The target was the ATP-dependent Clp protease adapter protein ClpS.

Target sequence: MTEHGFADVADPVVAPAKEKQKKRENKKQPRYNVILWDDDDHSYDYVIGMMRKLFGHTIDRGFVIARQVDSQGKAICLTTTMEHAELKRDQIHAFGKDRHIDRCKGSMKATIEPAPGE

Starting nanobody binder, numbered sequentially rather than by an antibody scheme: QVQLVESVGGLVQPGDSLRLSCAASGPNSNPKVMAWFRQVPGKEREFVSHIISEGLTYYADSVEGRFTISRDSAKRTVYLQMNTLAPEDTAAYYCAADEILTLRQTRNLNWASWGQGTLVTVSS

Backbone model:
Amino acid sequence: MTEHGFADVADPVVAPAKEKQKKRENKKQPRYNVILWDDDDHSYDYVIGMMRKLFGHTIDRGFVIARQVDSQGKAICLTTTMEHAELKRDQIHAFGKDRHIDRCKGSMKATIEPAPGE
Amino acid sequence: QVQLVESVGGLVQPGDSLRLSCAASGPNSNPKVMAWFRQVPGKEREFVSHIISEGLTYYADSVEGRFTISRDSAKRTVYLQMNTLAPEDTAAYYCAADEILTLRQTRNLNWASWGQGTLVTVSS
């Protein structure tokens, strides 16, 4: 399972694999976008922290993503394989509430969708 | 309650520059987020720019590249440098402040404190 990549996840995480190169040069794997959706129950600091912890993004990149969510209603956090995108979506859903906003009751929402051109 | 006071605006010609300031005072007078909005009479107040304590800045598309927001924490003052002004920039400019910048806040008017506004007129 896991230590493949969950350096930033808290304890009870979810979970390893037999990754081998089964990829054939002539066949492309579909790519998926992990989409973060807006709300007004989470702060910029929350989004920046989550982008750093779950995706390894820099503070500047996390700020750009927060700004896009704020101004455009959504932002792409990562474009990757389907299984990896599903994992990241689930990690966003498990990230928890923003403790600095009393009305916040839980995590932000994320979805995945196929990336254009693949 | 932090109180916000904008500098006097002005009448300028197209292409000119103008710098606005907004001073914060009162209890909790060092807010983490400060912003500028503007309002053309008859239209809704619209976002111009914000800055948060880490120096992270963001601009509305209509002003990016021409306007610069900055902050002097020692003076508890936020500035808006407006370059290459055009008649379309004519508006009342408002300073706003909050302790936390939430998502959607650039699209709504739910800020903890507002200044009374200052008029900038760019003559044609």

Every structure and binding effect described here was computed, not measured.

The first trial made the replacement R104G in the binder's CDR3. R104 had formed a salt bridge with target D38, packed against D39 and D40, and hydrogen-bonded to D70 through its backbone. With this replacement, the target was predicted to find the binder a tighter partner, and the variant became the incumbent. Glycine kept only the backbone bond, but binder R107 gained a salt bridge to target D40, and binder T102 met target I101. Removing the side chain may have let R107 make better use of this acidic loop.

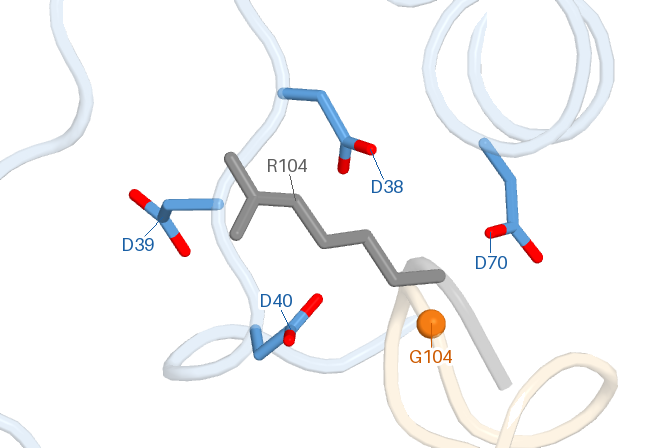
R104G near target D38, D39, D40 and D70, with the old side chain gray, the new one orange and target residues blue. The close-ups each come from a single predicted structure, whose polar contacts are dashed; the discussion ignores those that don't recur across predictions.

The second trial paired L56P in CDR2 with N110G in CDR3. L56 had rested against target F63, while N110 had no lasting contact. In the presence of both, modelled binding appeared diminished. Neither new residue held on to the target. Losing the hydrophobic contact with F63 was a plausible cause, though N110G could have contributed.

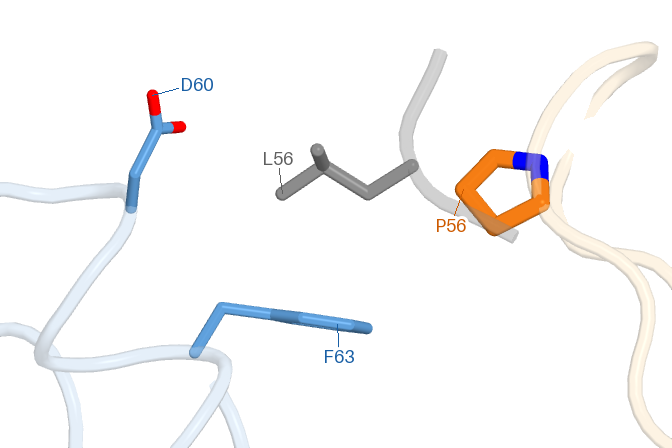
L56P with target D60 and F63.

Next came L103I. This CDR3 leucine had made a backbone-to-backbone hydrogen bond with target H42 and packed against H42, Y44 and D70. The computation suggested that isoleucine left the binder holding less tightly. The backbone bond survived, but packing shifted from H42 to D39, and binder R107 lost its bridge to D40. A side chain branching closer to the backbone perhaps fitted this site less well.

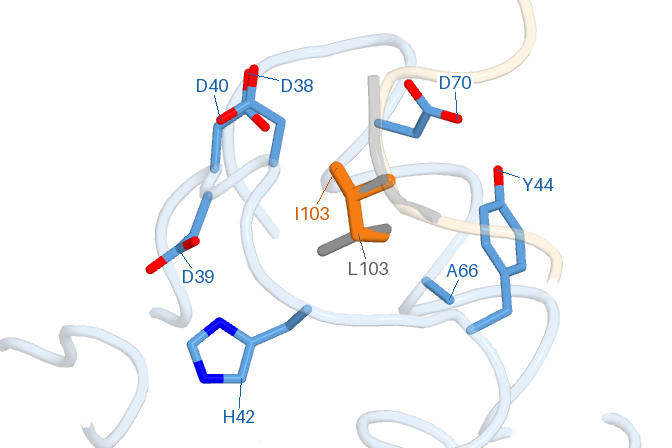
L103I among target D38, D39, D40, H42, Y44, A66 and D70.

The fourth trial tested L101G, also in CDR3, where the leucine had both lain against target Y44 and hydrogen-bonded to its backbone. Once the binder took on glycine, its predicted engagement was impaired. The hydrogen bond remained, but the leucine's packing vanished. Binder H50 now touched Y44, apparently a poor substitute for a hydrophobic side chain on the loop itself.

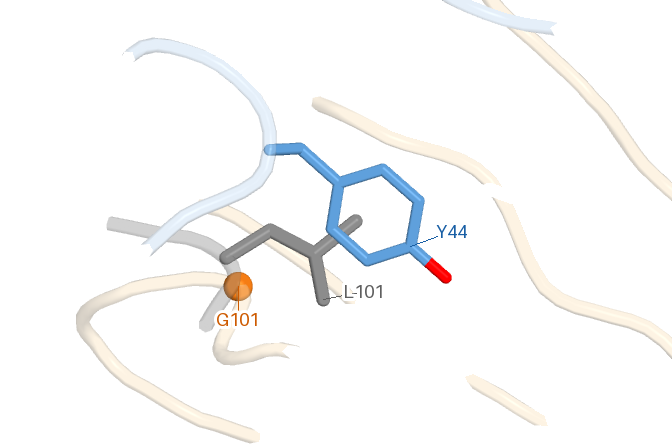
L101G beside target Y44.

G104S followed, at a glycine whose only contact was its backbone bond to target D70. Incorporating serine sharply reduced predicted affinity. Serine kept that bond, and packed against and hydrogen-bonded to target D40, but the R107–D40 bridge and binder T102's contact with target I101 disappeared. Even a small side chain seemed to disturb the loop, although the contacts did not explain so large a loss.

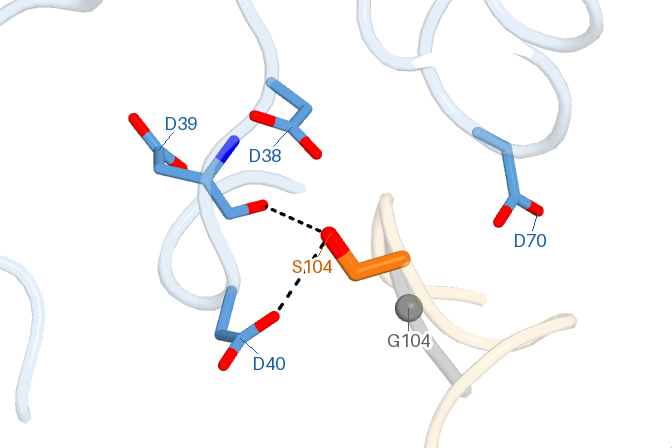
G104S with target D38, D39, D40 and D70.

The sixth trial, G104H, started from the same glycine and its lone bond to target D70. The resulting binder was predicted to be a looser partner. Histidine packed against target D38 and D40 and hydrogen-bonded to both, while binder R107 again lost D40. The new bonds probably came at the expense of a more useful charge pair.

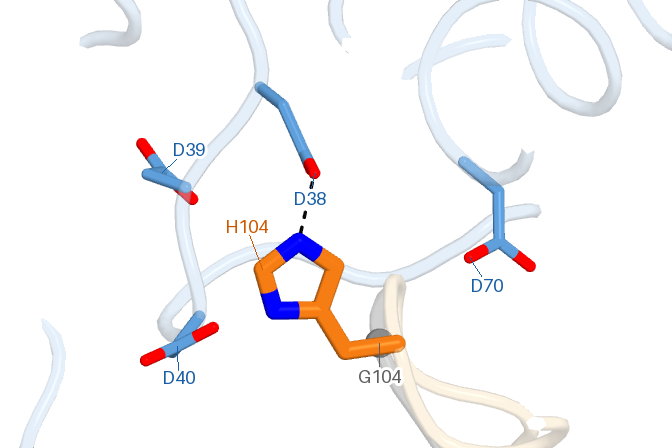
G104H with target D38, D39, D40 and D70.

The seventh trial combined L56Y and Y58N in CDR2. In the incumbent, L56 had touched target F63, and Y58 had lain against target R67. With both present, computed binding appeared enhanced, and the pair was carried forward. Y56 spread across target I59, D60 and F63 and hydrogen-bonded to D60, while N58 still touched R67. A broad ring with a polar tip plausibly suited this partly hydrophobic, partly acidic helix, but the trial did not separate the two replacements.

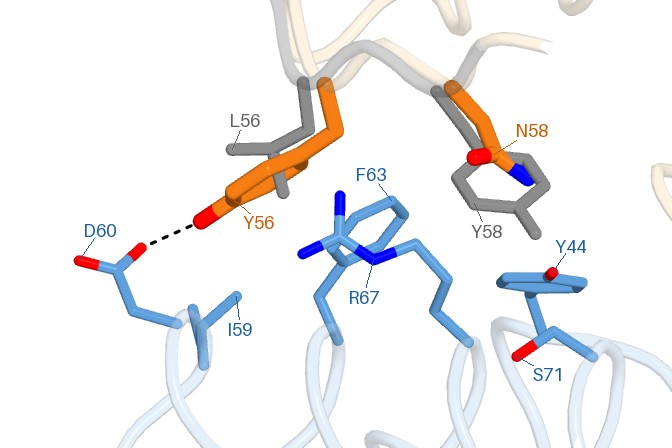
L56Y and Y58N with target Y44, I59, D60, F63, R67 and S71.

Y56V and G104Y were then tried together. Y56 had covered target I59, D60 and F63, and G104 had supplied the backbone bond to D70. The prediction was that the pair left the binder holding far less tightly. No reliable bound arrangement emerged, so there were no contacts to interpret, and neither replacement could be singled out.

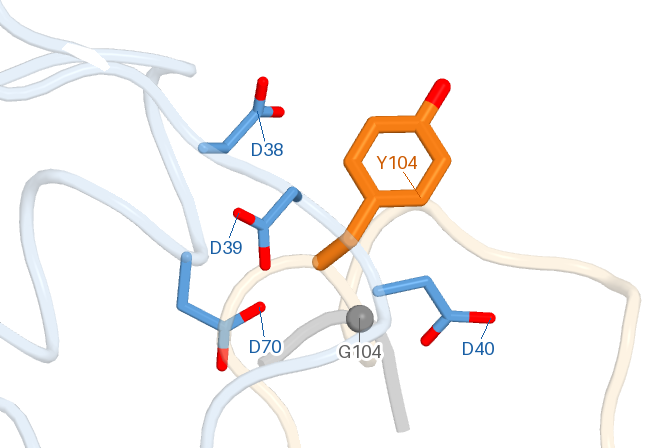
G104Y with target D38, D39, D40 and D70.

The ninth trial, G104R, put the original arginine back in place of the glycine bonded to target D70. Predicted engagement was impaired. R104 recovered its salt bridge to target D38 and packed along D38, D39 and D40, but binder R107 lost its bridges to D40 and D70. The two arginines seemed to compete for one acidic patch, echoing the first trial.

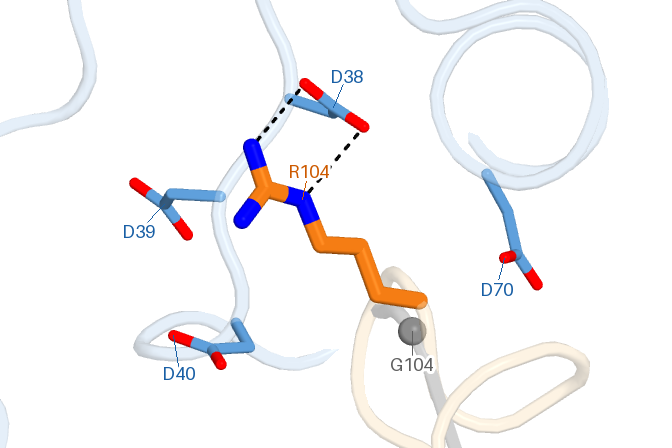
G104R with target D38, D39, D40 and D70.

R107Y changed the CDR3 arginine that had formed salt bridges with target D38, D40 and D70 and hydrogen-bonded to the D70 backbone. Incorporating tyrosine greatly reduced computed affinity. Y107 merely rested against target S71. The likely reason was that a neutral ring could not replace a positive group serving three carboxylates.

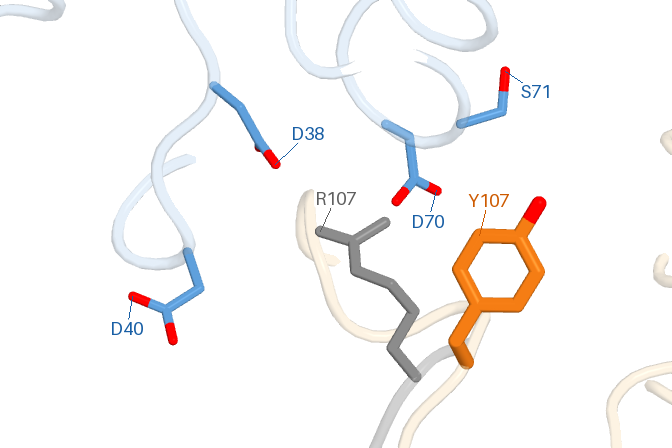
R107Y with target D38, D40, D70 and S71.

The eleventh trial was Y56K, at the tyrosine that spanned target I59, D60 and F63 and hydrogen-bonded to D60. The target was expected to find this variant a looser partner. Lysine formed a salt bridge with D60 and still touched F63, but no longer reached I59. On this helix, aromatic coverage appeared to be worth more than a charge pair.

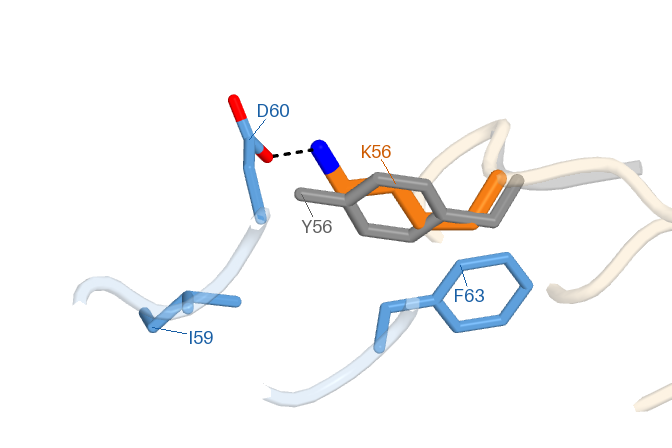
Y56K against target I59, D60 and F63.

N58Q and L103H came next, as a pair. N58 had touched target R67, while L103 had bonded to the H42 backbone and packed against H42, Y44, D70 and M108. In their presence, modelled binding appeared greatly diminished. Q58 kept R67 and added a hydrogen bond to target Y44. H103 kept the backbone bond, hydrogen-bonded to target D38 and touched V47, A66 and V69, but stopped packing against H42 and M108. A polar ring may have been costly in these largely hydrophobic surroundings, though N58Q's share was unknown.

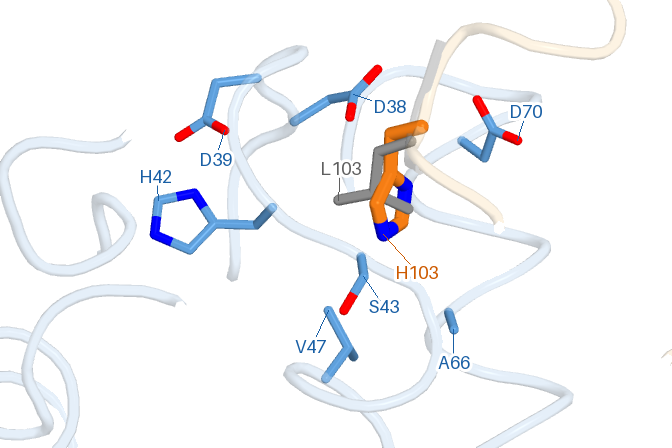
L103H among target D38, D39, H42, S43, V47, A66 and D70.

The thirteenth trial introduced T57P in CDR2, where threonine had only grazed target F63 and R67. By the computation, proline left the binder holding more tightly, and this design became the incumbent. The P57 backbone hydrogen-bonded to R67, and binder K32 in CDR1 gained a salt bridge to target D45. Proline restricts backbone motion, so it may have held this stretch in a shape suited to the helix.

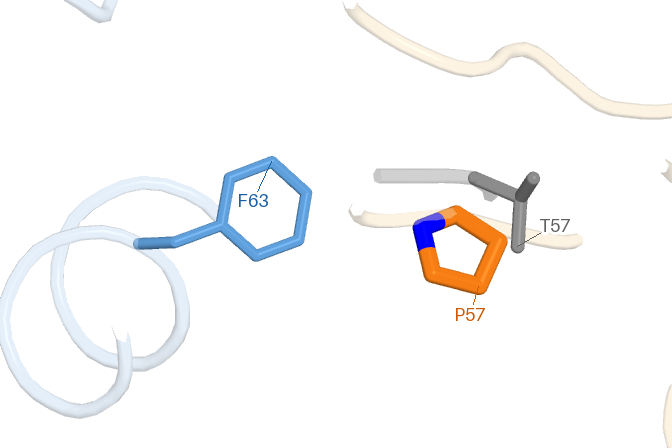
T57P near target F63.

Y56L was then combined with G104N. Y56 had packed against target I59, D60 and F63 and hydrogen-bonded to D60, while G104 had bonded to D70. With both taken on, predicted engagement was impaired. Leucine retained packing on D60 and F63 but lost I59 and the hydrogen bond. Asparagine touched target D40 and gave up the D70 bond. Either loss could have been responsible.

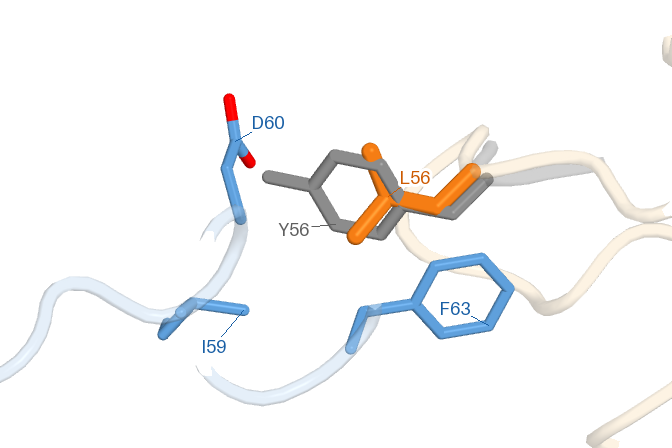
Y56L against target I59, D60 and F63.

The fifteenth trial, L101V, shortened the leucine that lay against target Y44 and bonded to its backbone. Incorporating valine markedly reduced predicted affinity. Both Y44 contacts persisted, yet the K32–D45 bridge and binder Y56's contact with target I59 were lost. Valine may have shifted how the binder sat, but the local contacts did not explain the size of the drop.

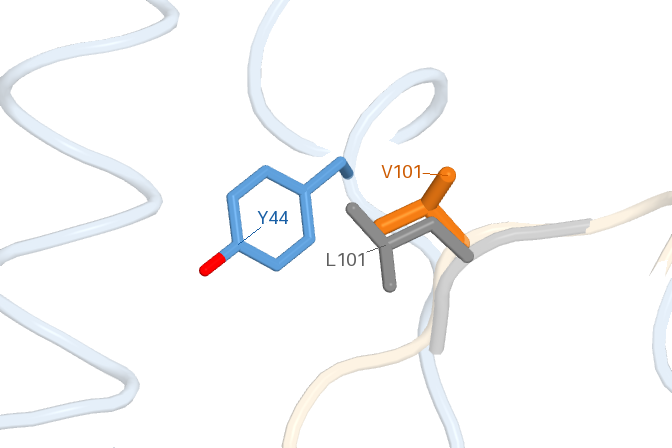
L101V beside target Y44.

The best design overall was that of the thirteenth trial, carrying L56Y, T57P, Y58N and R104G. It was predicted to bind far better than the starting nanobody, with a confidently modelled interface.

Its sequence: QVQLVESVGGLVQPGDSLRLSCAASGPNSNPKVMAWFRQVPGKEREFVSHIISEGYPNYADSVEGRFTISRDSAKRTVYLQMNTLAPEDTAAYYCAADEILTLGQTRNLNWASWGQGTLVTVSS

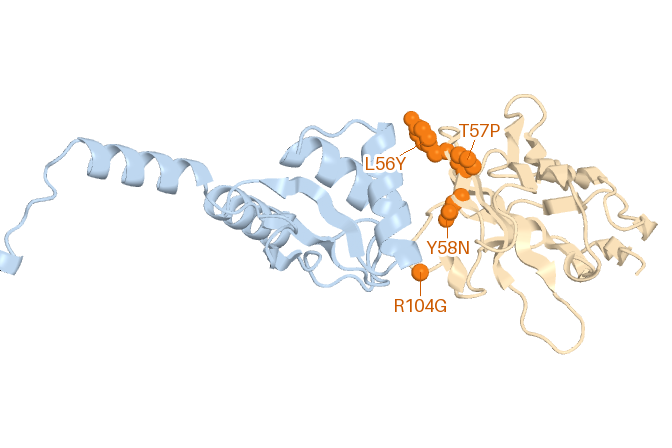
The final complex, with the target pale blue, the binder pale orange and side chains that differ from the start as orange spheres.

For this target, the predictions favored a CDR3 bonded backbone to backbone with target H42 and Y44, with leucine at binder positions 101 and 103. Glycine or valine at 101 and isoleucine at 103 fared worse, as did a pair containing L103H. The target's acidic cluster of D38, D40 and D70 was best served by one arginine at binder position 107, with glycine at 104. Every side chain tried at 104, alone or in a pair, came with weaker predicted binding, even when it added bonds.

In CDR2, the predictions favored tyrosine at 56 across target I59, D60 and F63, with proline at 57 and asparagine at 58 beside target R67, although asparagine's own contribution was never isolated. They argued against exchanging that tyrosine for lysine, removing the charge at 107, or crowding the acidic loop from position 104.